# Edits to a helical minibinder against an Aggregatibacter transcription regulator

Target, positive regulator of late transcription from Aggregatibacter (possibly a single domain): MTLQAKSTQEEALPSEKIKGKYEGLIGEMFDVLINEFEKNSKTKNEALELAESTVLTIANYFGGRSFYLPNGTRLKAQIRANRIFKEFKGDNMNELTRKYSLSSPHIYAILRKQQKLRKMNQ

Starting binder, 67 residues: NEEEDDEFDEEEDLLAIMFLDGLKERLKEFIRRESDMDPKKLEEAVDKVFDIVSEYIIKMVDILENQ

Predicted starting complex, target first:
Amino acid sequence: MTLQAKSTQEEALPSEKIKGKYEGLIGEMFDVLINEFEKNSKTKNEALELAESTVLTIANYFGGRSFYLPNGTRLKAQIRANRIFKEFKGDNMNELTRKYSLSSPHIYAILRKQQKLRKMNQ
Amino acid sequence: NEEEDDEFDEEEDLLAIMFLDGLKERLKEFIRRESDMDPKKLEEAVDKVFDIVSEYIIKMVDILENQ
């Protein structure tokens, strides 16, 4: 009487949705890289090969190192901190707060922390 | 929530810096080898490529955070 166990395929739908977004992002990145290489005096074929090699280099770097990948939240935060640190000029705090959706105190804390960490890493 | 302006783990943050710096150096080495650019043009190209790659890393992480 308990033969009602049916295989469920609905778990695949969320996985397939995530996979589809990733594939779209990778394709978009590939197209942007091709355009960038073409700006550097490459033919279409050369730009395609360089873009492909760039993607393979990233894949090997992420997948082939004994050095562990930082968790994604920290990686995203560090990329953002790098950009804020690079873009900060002293007189553009209002632009940074709007661009990154962060308060001024928060951006100053990021800048202070980034300076400290960079000194430790020298 | 665990935003950013807080605590943290300085070692994990340093690992993130080192990871990104290492990625940029790997890209620089590949582009130098395969494009034969002079050093200044190479640095500019690597900066552009790294910015593109970083933008898409952020987008991919955002997909994972939305679970």
């Amino acid at each position: 009487m308990t033969l009602q166990a049916k295989s469920t395929q609905e778990e695949a739908l969320p996985s397939e949705k995530i996979k589809g977004k990733y594939e779209g992002l990778i394709g978009e990145m590939f197209d942007v890289l091709i355009n960038e290489f073409e700006k550097n005096s490459k033919t279409k074929n050369e730009a395609l090969e360089l873009a492909e090699s760039t993607v393979l280099t990233i894949a090997n770097y992420f997948g082939g190192r004994s050095f562990y990948l930082p968790n994604g939240t920290r990686l995203k935060a560090q990329i953002r901190a790098n950009r804020i640190f690079k873009e900060f000029k002293g007189d553009n705090m209002n632009e940074l707060t709007r661009k990154y959706s962060l308060s001024s105190p928060h951006i100053y804390a990021i800048l202070r922390k980034q300076q400290k960490l960079r000194k430790m890493n020298q | 929530n665990e935003e950013e302006d807080d605590e943290f783990d300085e070692e994990e943050d340093l690992l993130a810096i080192m990871f990104l710096d290492g990625l940029k150096e790997r890209l620089k080495e590949f582009i130098r080898r395969e494009s034969d650019m002079d050093p200044k043009k190479l640095e500019e190209a690597v900066d552009k490529v790294f910015d593109i790659v970083s933008e898409y890393i952020i987008k991919m992480v955002d997909i994972l955070e939305n679970q």

The site was mostly helical. The binder's first helix ran past target T57, Y61 and L75 toward a basic patch including R74, K113 and K116, while its second helix lay against target L25, M29, F37 and I79. All structures and binding effects described here were computed, and none has been tested experimentally.

## L23->K

The first candidate, L23->K, greatly underperformed the starting binder in silico. In the first helix, L23 had rested against target Y61 and made a backbone hydrogen bond to it. With lysine, the binder could not be placed reliably, suggesting that a charge suited this aromatic surface poorly.

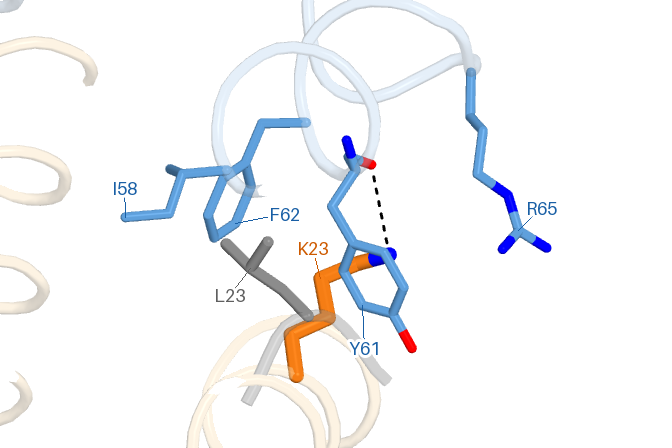
L23->K near target I58, Y61, F62 and R65, with the old side chain gray, the new one orange and target residues blue. Only one of the repeated predictions is pictured each time, with dashes for its possible hydrogen bonds; the text goes by what most predictions agree on, which may be fewer bonds.

## K41->R

K41->R was superior by the score and became the best design so far. K41, in the second helix, had no persistent partner, whereas arginine hydrogen-bonded to target N40, plausibly through its longer reach and additional donors. Binder I31 also gained contact with target F37.

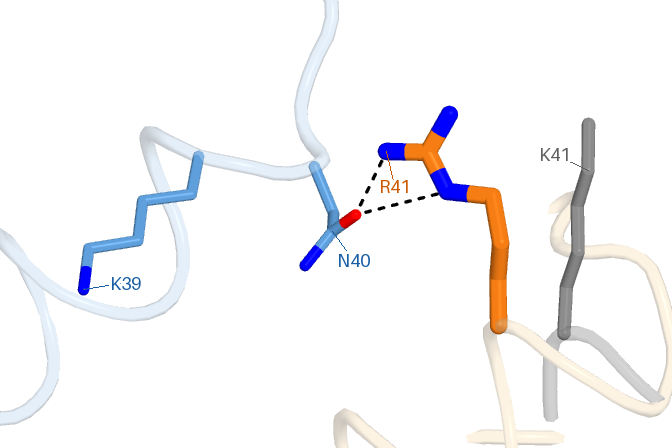
K41->R beside target K39 and N40.

## L23->A and M60->I

Combining L23->A with M60->I gave a far inferior score. The original residues had contacted target Y61 and Y22, respectively, and the candidate had no dependable pose. Alanine may have left a gap, although the branched isoleucine in the second helix could also have contributed.

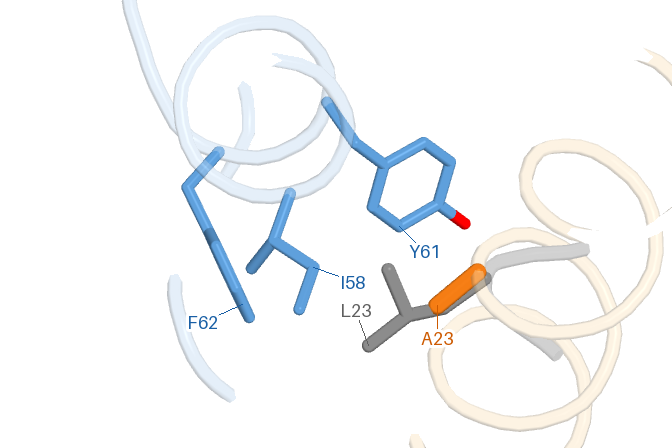
L23->A near target I58, Y61 and F62.

## F19->R and D36->N

F19->R with D36->N performed comparably in silico and was not kept. Arginine retained the backbone hydrogen bond to target Y61 but lost the ring's packing against target Y61, F62, L69, P70 and L75, among others. Binder loop position 36 had no steady contact in either form. The contacts did not explain why so much packing was expendable.

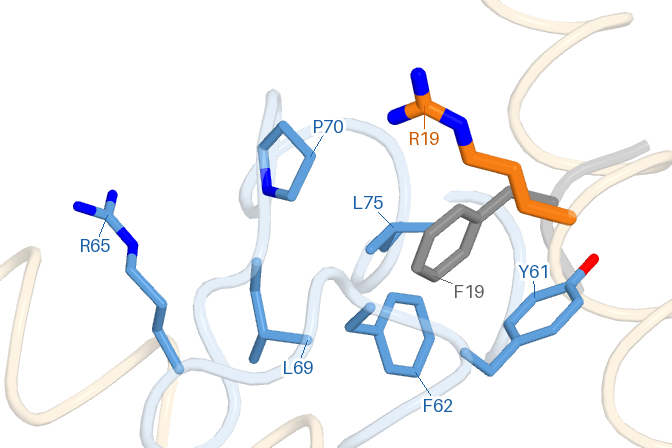
F19->R among target Y61, F62, R65, L69, P70 and L75.

## E12->M and F30->Q

The candidate carrying E12->M and F30->Q outperformed the best design so far in silico and replaced it. Methionine stayed against target R74 without the glutamate's salt bridge. F30 had lain on target S53, T54 and T57; glutamine still touched S53 and T54 and hydrogen-bonded to both threonines. An amide plausibly suited these hydroxyls better than a phenyl ring, but neither edit was tested alone.

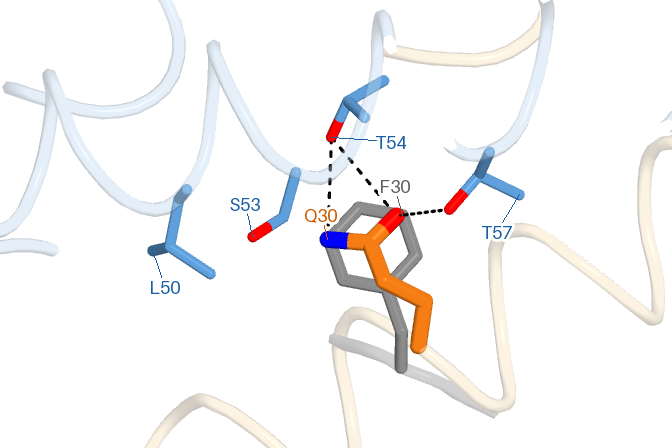
F30->Q facing target L50, S53, T54 and T57.

## E10->D

E10->D left the score essentially unchanged and was set aside. Near the start of the first helix, the shorter acid kept the salt bridge to target K116, added one to target K113 and touched target L117. Binder R41 lost its packing against target N40, possibly offsetting those gains.

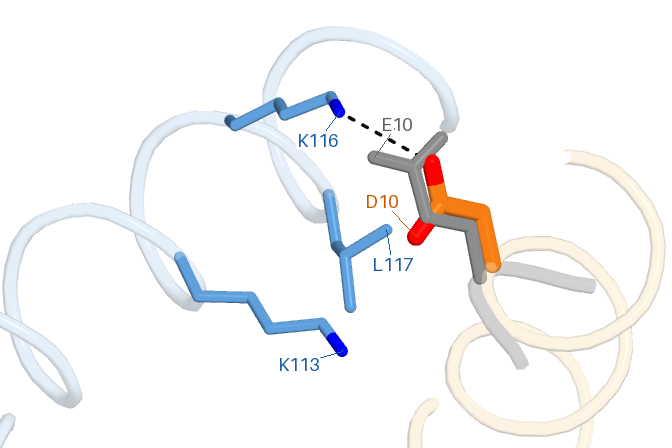
E10->D beside target K113, K116 and L117.

## L23->Y and E34->T

L23->Y paired with E34->T underperformed by a wide margin in silico. Tyrosine met target T54 and T57 instead of Y61, and binder F19 lost its hold on target F62 and its backbone bond to Y61. Threonine gave up the glutamate's hydrogen bond to target S53. The larger ring may have displaced the helix, though its effect was not isolated.

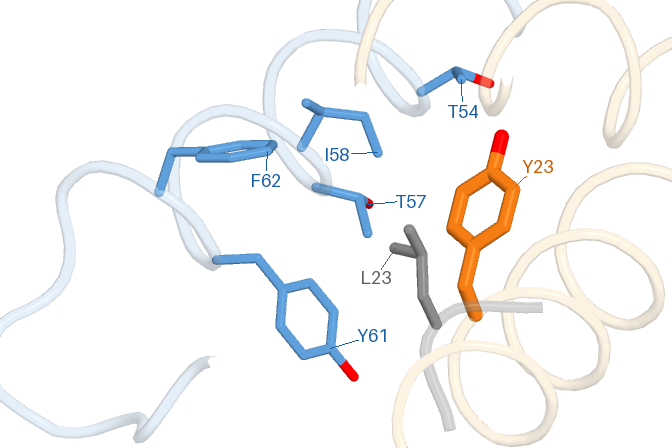
L23->Y near target T54, T57, I58, Y61 and F62.

## L27->M and Y56->E

With L27->M and Y56->E, the candidate was markedly inferior by the score. Methionine only grazed target T57, where leucine had packed. In the second helix, Y56 had covered target L25, E28 and M29 and hydrogen-bonded to E28. Glutamate kept only the M29 packing and brought a like charge near E28, so repulsion and lost packing were both plausible causes.

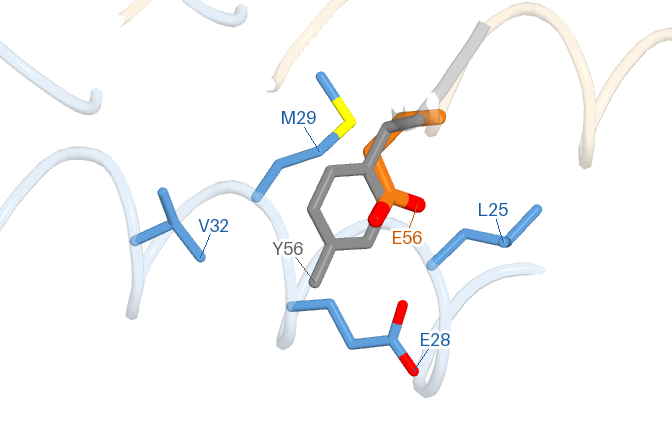
Y56->E near target L25, E28, M29 and V32.

## D9->S

D9->S scored on a par with the best design so far and was not adopted. Serine preserved the backbone hydrogen bond to target R74 without the salt bridge, suggesting that charge mattered little at this position in the first helix.

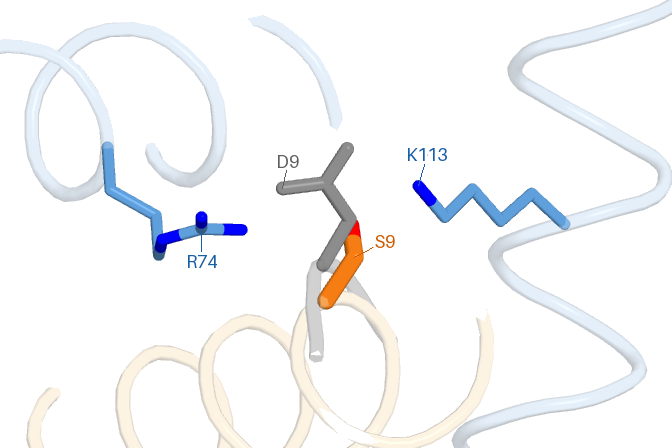
D9->S near target R74 and K113.

## I17->F and M18->L

Together, I17->F and M18->L made little difference in silico and were not retained. Phenylalanine kept the isoleucine's contacts with target Q78, L117 and R118 and reached target N121, which leucine also engaged more firmly than methionine had. Binder D13, L14 and D21 each lost contacts nearby, perhaps cancelling the gain.

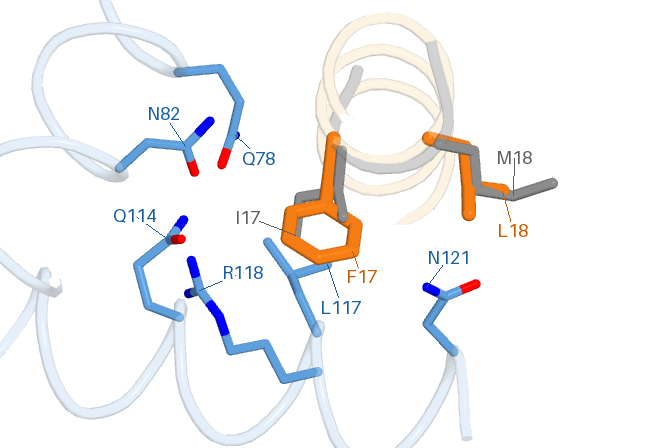
I17->F and M18->L near target Q78, N82, Q114, L117, R118 and N121.

## L20->Y

L20->Y yielded an equivalent score and was left out. Leucine had nestled against target L75, Q78 and I79, whereas tyrosine merely brushed L75 and I79. A new hydrogen bond from binder D13 to target Q78 may have compensated.

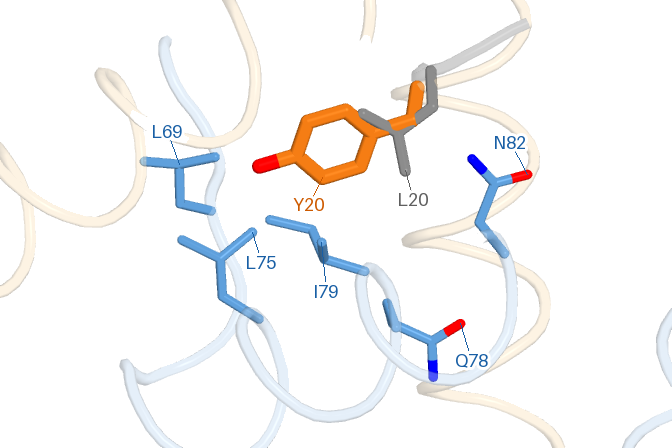
L20->Y near target L69, L75, Q78, I79 and N82.

## L27->Q and E34->L

The pair L27->Q and E34->L underperformed in silico. Glutamine lost the packing against target T57, and leucine exchanged the hydrogen bond to target S53 for contact with target E49 and L50. Hydrogen bonds from binder L23 to target Y61 and binder Q30 to target T54 also disappeared. Either edit could have loosened this stretch of the first helix.

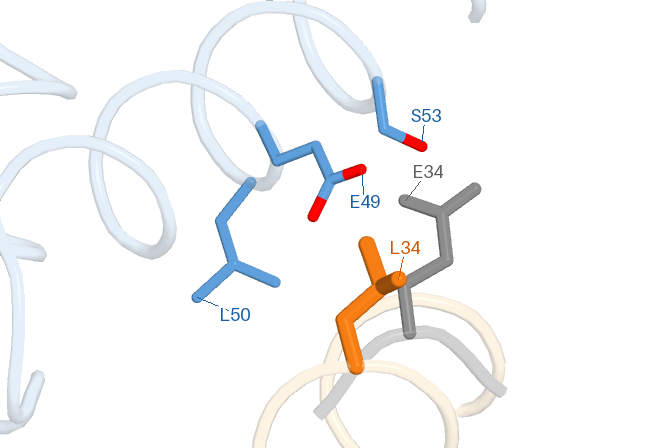
E34->L beside target E49, L50 and S53.

## Q30->W

Q30->W proved far inferior by the score. Tryptophan lay against target L50 and S53, without the glutamine's hydrogen bonds to target T54 and T57. Binder F19 and L23 both lost their backbone bonds to target Y61, suggesting that the bulky indole shifted the helix.

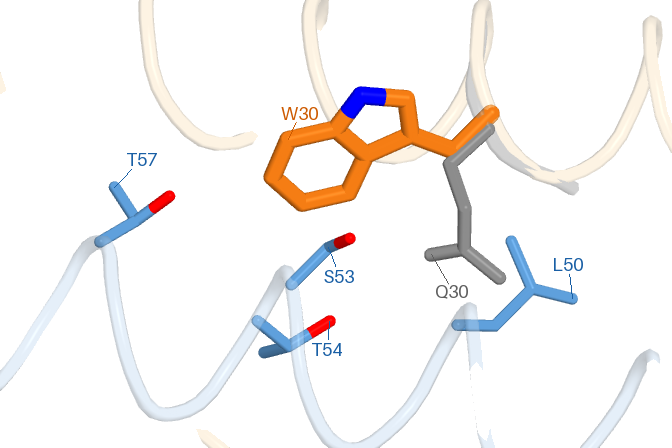
Q30->W near target L50, S53, T54 and T57, with the old binder superimposed on the new pose.

## V53->Y

In silico, V53->Y underperformed substantially. Tyrosine, in the second helix, kept the valine's contact with target I58 and added target F62, but binder L20 lost target I79 and binder R41 no longer packed against target N40. The ring may have been too large for this nonpolar space.

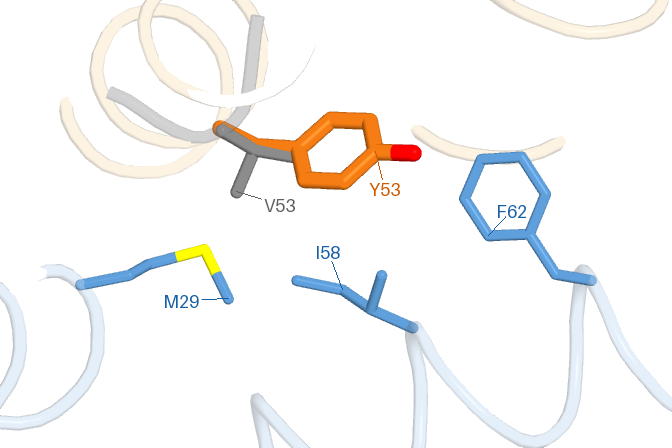
V53->Y among target M29, I58 and F62.

## M12->E and I17->M

M12->E with I17->M roughly matched the best design so far by the score and was not carried forward. Glutamate restored its salt bridge to target R74, while binder D9 lost its backbone bond there. Methionine reproduced the isoleucine's contacts with target Q78, L117 and R118. Both positions appeared tolerant of these side chains.

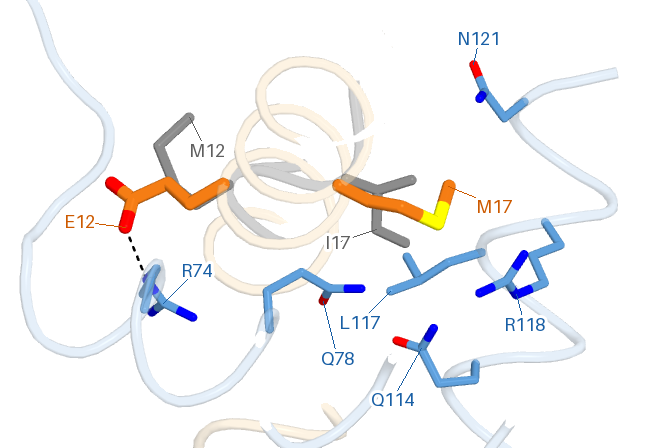
I17->M and M12->E near target R74, Q78, Q114, L117, R118 and N121.

## E10->D and I17->L

E10->D combined with I17->L was superior by the score and was kept. Aspartate again paired with target K113 as well as K116. Leucine held target Q78 and L117 but released R118, while binder D13 and L14 gained packing on target K113 and M120, respectively. Because E10->D alone had been neutral, the gain probably arose from leucine or the combination, perhaps through better seating of the helix.

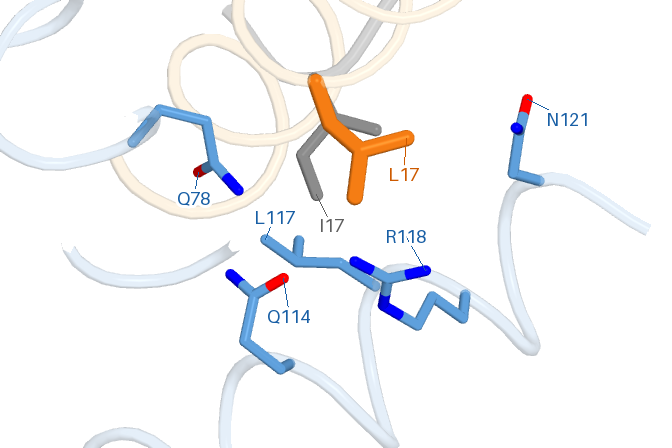
I17->L near target Q78, Q114, L117, R118 and N121.

## The final design

The best design overall carried E10->D, E12->M, I17->L, F30->Q and K41->R. It was far superior to the starting binder by the score, and its interface was predicted with confidence.

Final binder: NEEEDDEFDDEMDLLALMFLDGLKERLKEQIRRESDMDPKRLEEAVDKVFDIVSEYIIKMVDILENQ

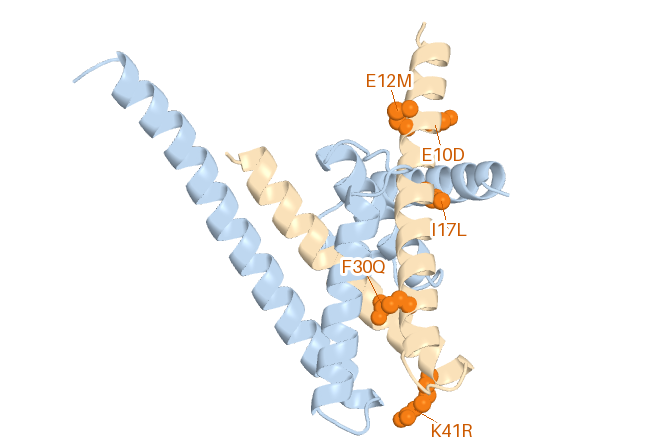
The final complex, with the target pale blue, the binder pale orange and side chains differing from the start as orange spheres.

## What the target wanted from a binder

The predictions favored a snug nonpolar center, with binder L23 against target Y61 and compact V53 against target I58. They also favored keeping binder L27 on target T57, E34 bonded to target S53 and Y56 over target L25, E28 and M29, although these were only changed in pairs.

Around that center, the preferred designs offered Q30 to the target's threonines, R41 to target N40, L17 to target Q78 and L117, and an acid at position 10 to the target's lysines. Binder positions 9, 12, 19 and 20 tolerated the replacements tried, and extra salt bridges alone did not ensure stronger predicted binding.

The models argued against lysine at binder position 23, tryptophan at 30 and tyrosine at 53. Paired edits also cautioned against alanine or tyrosine at 23 and an acid at 56, beside target E28.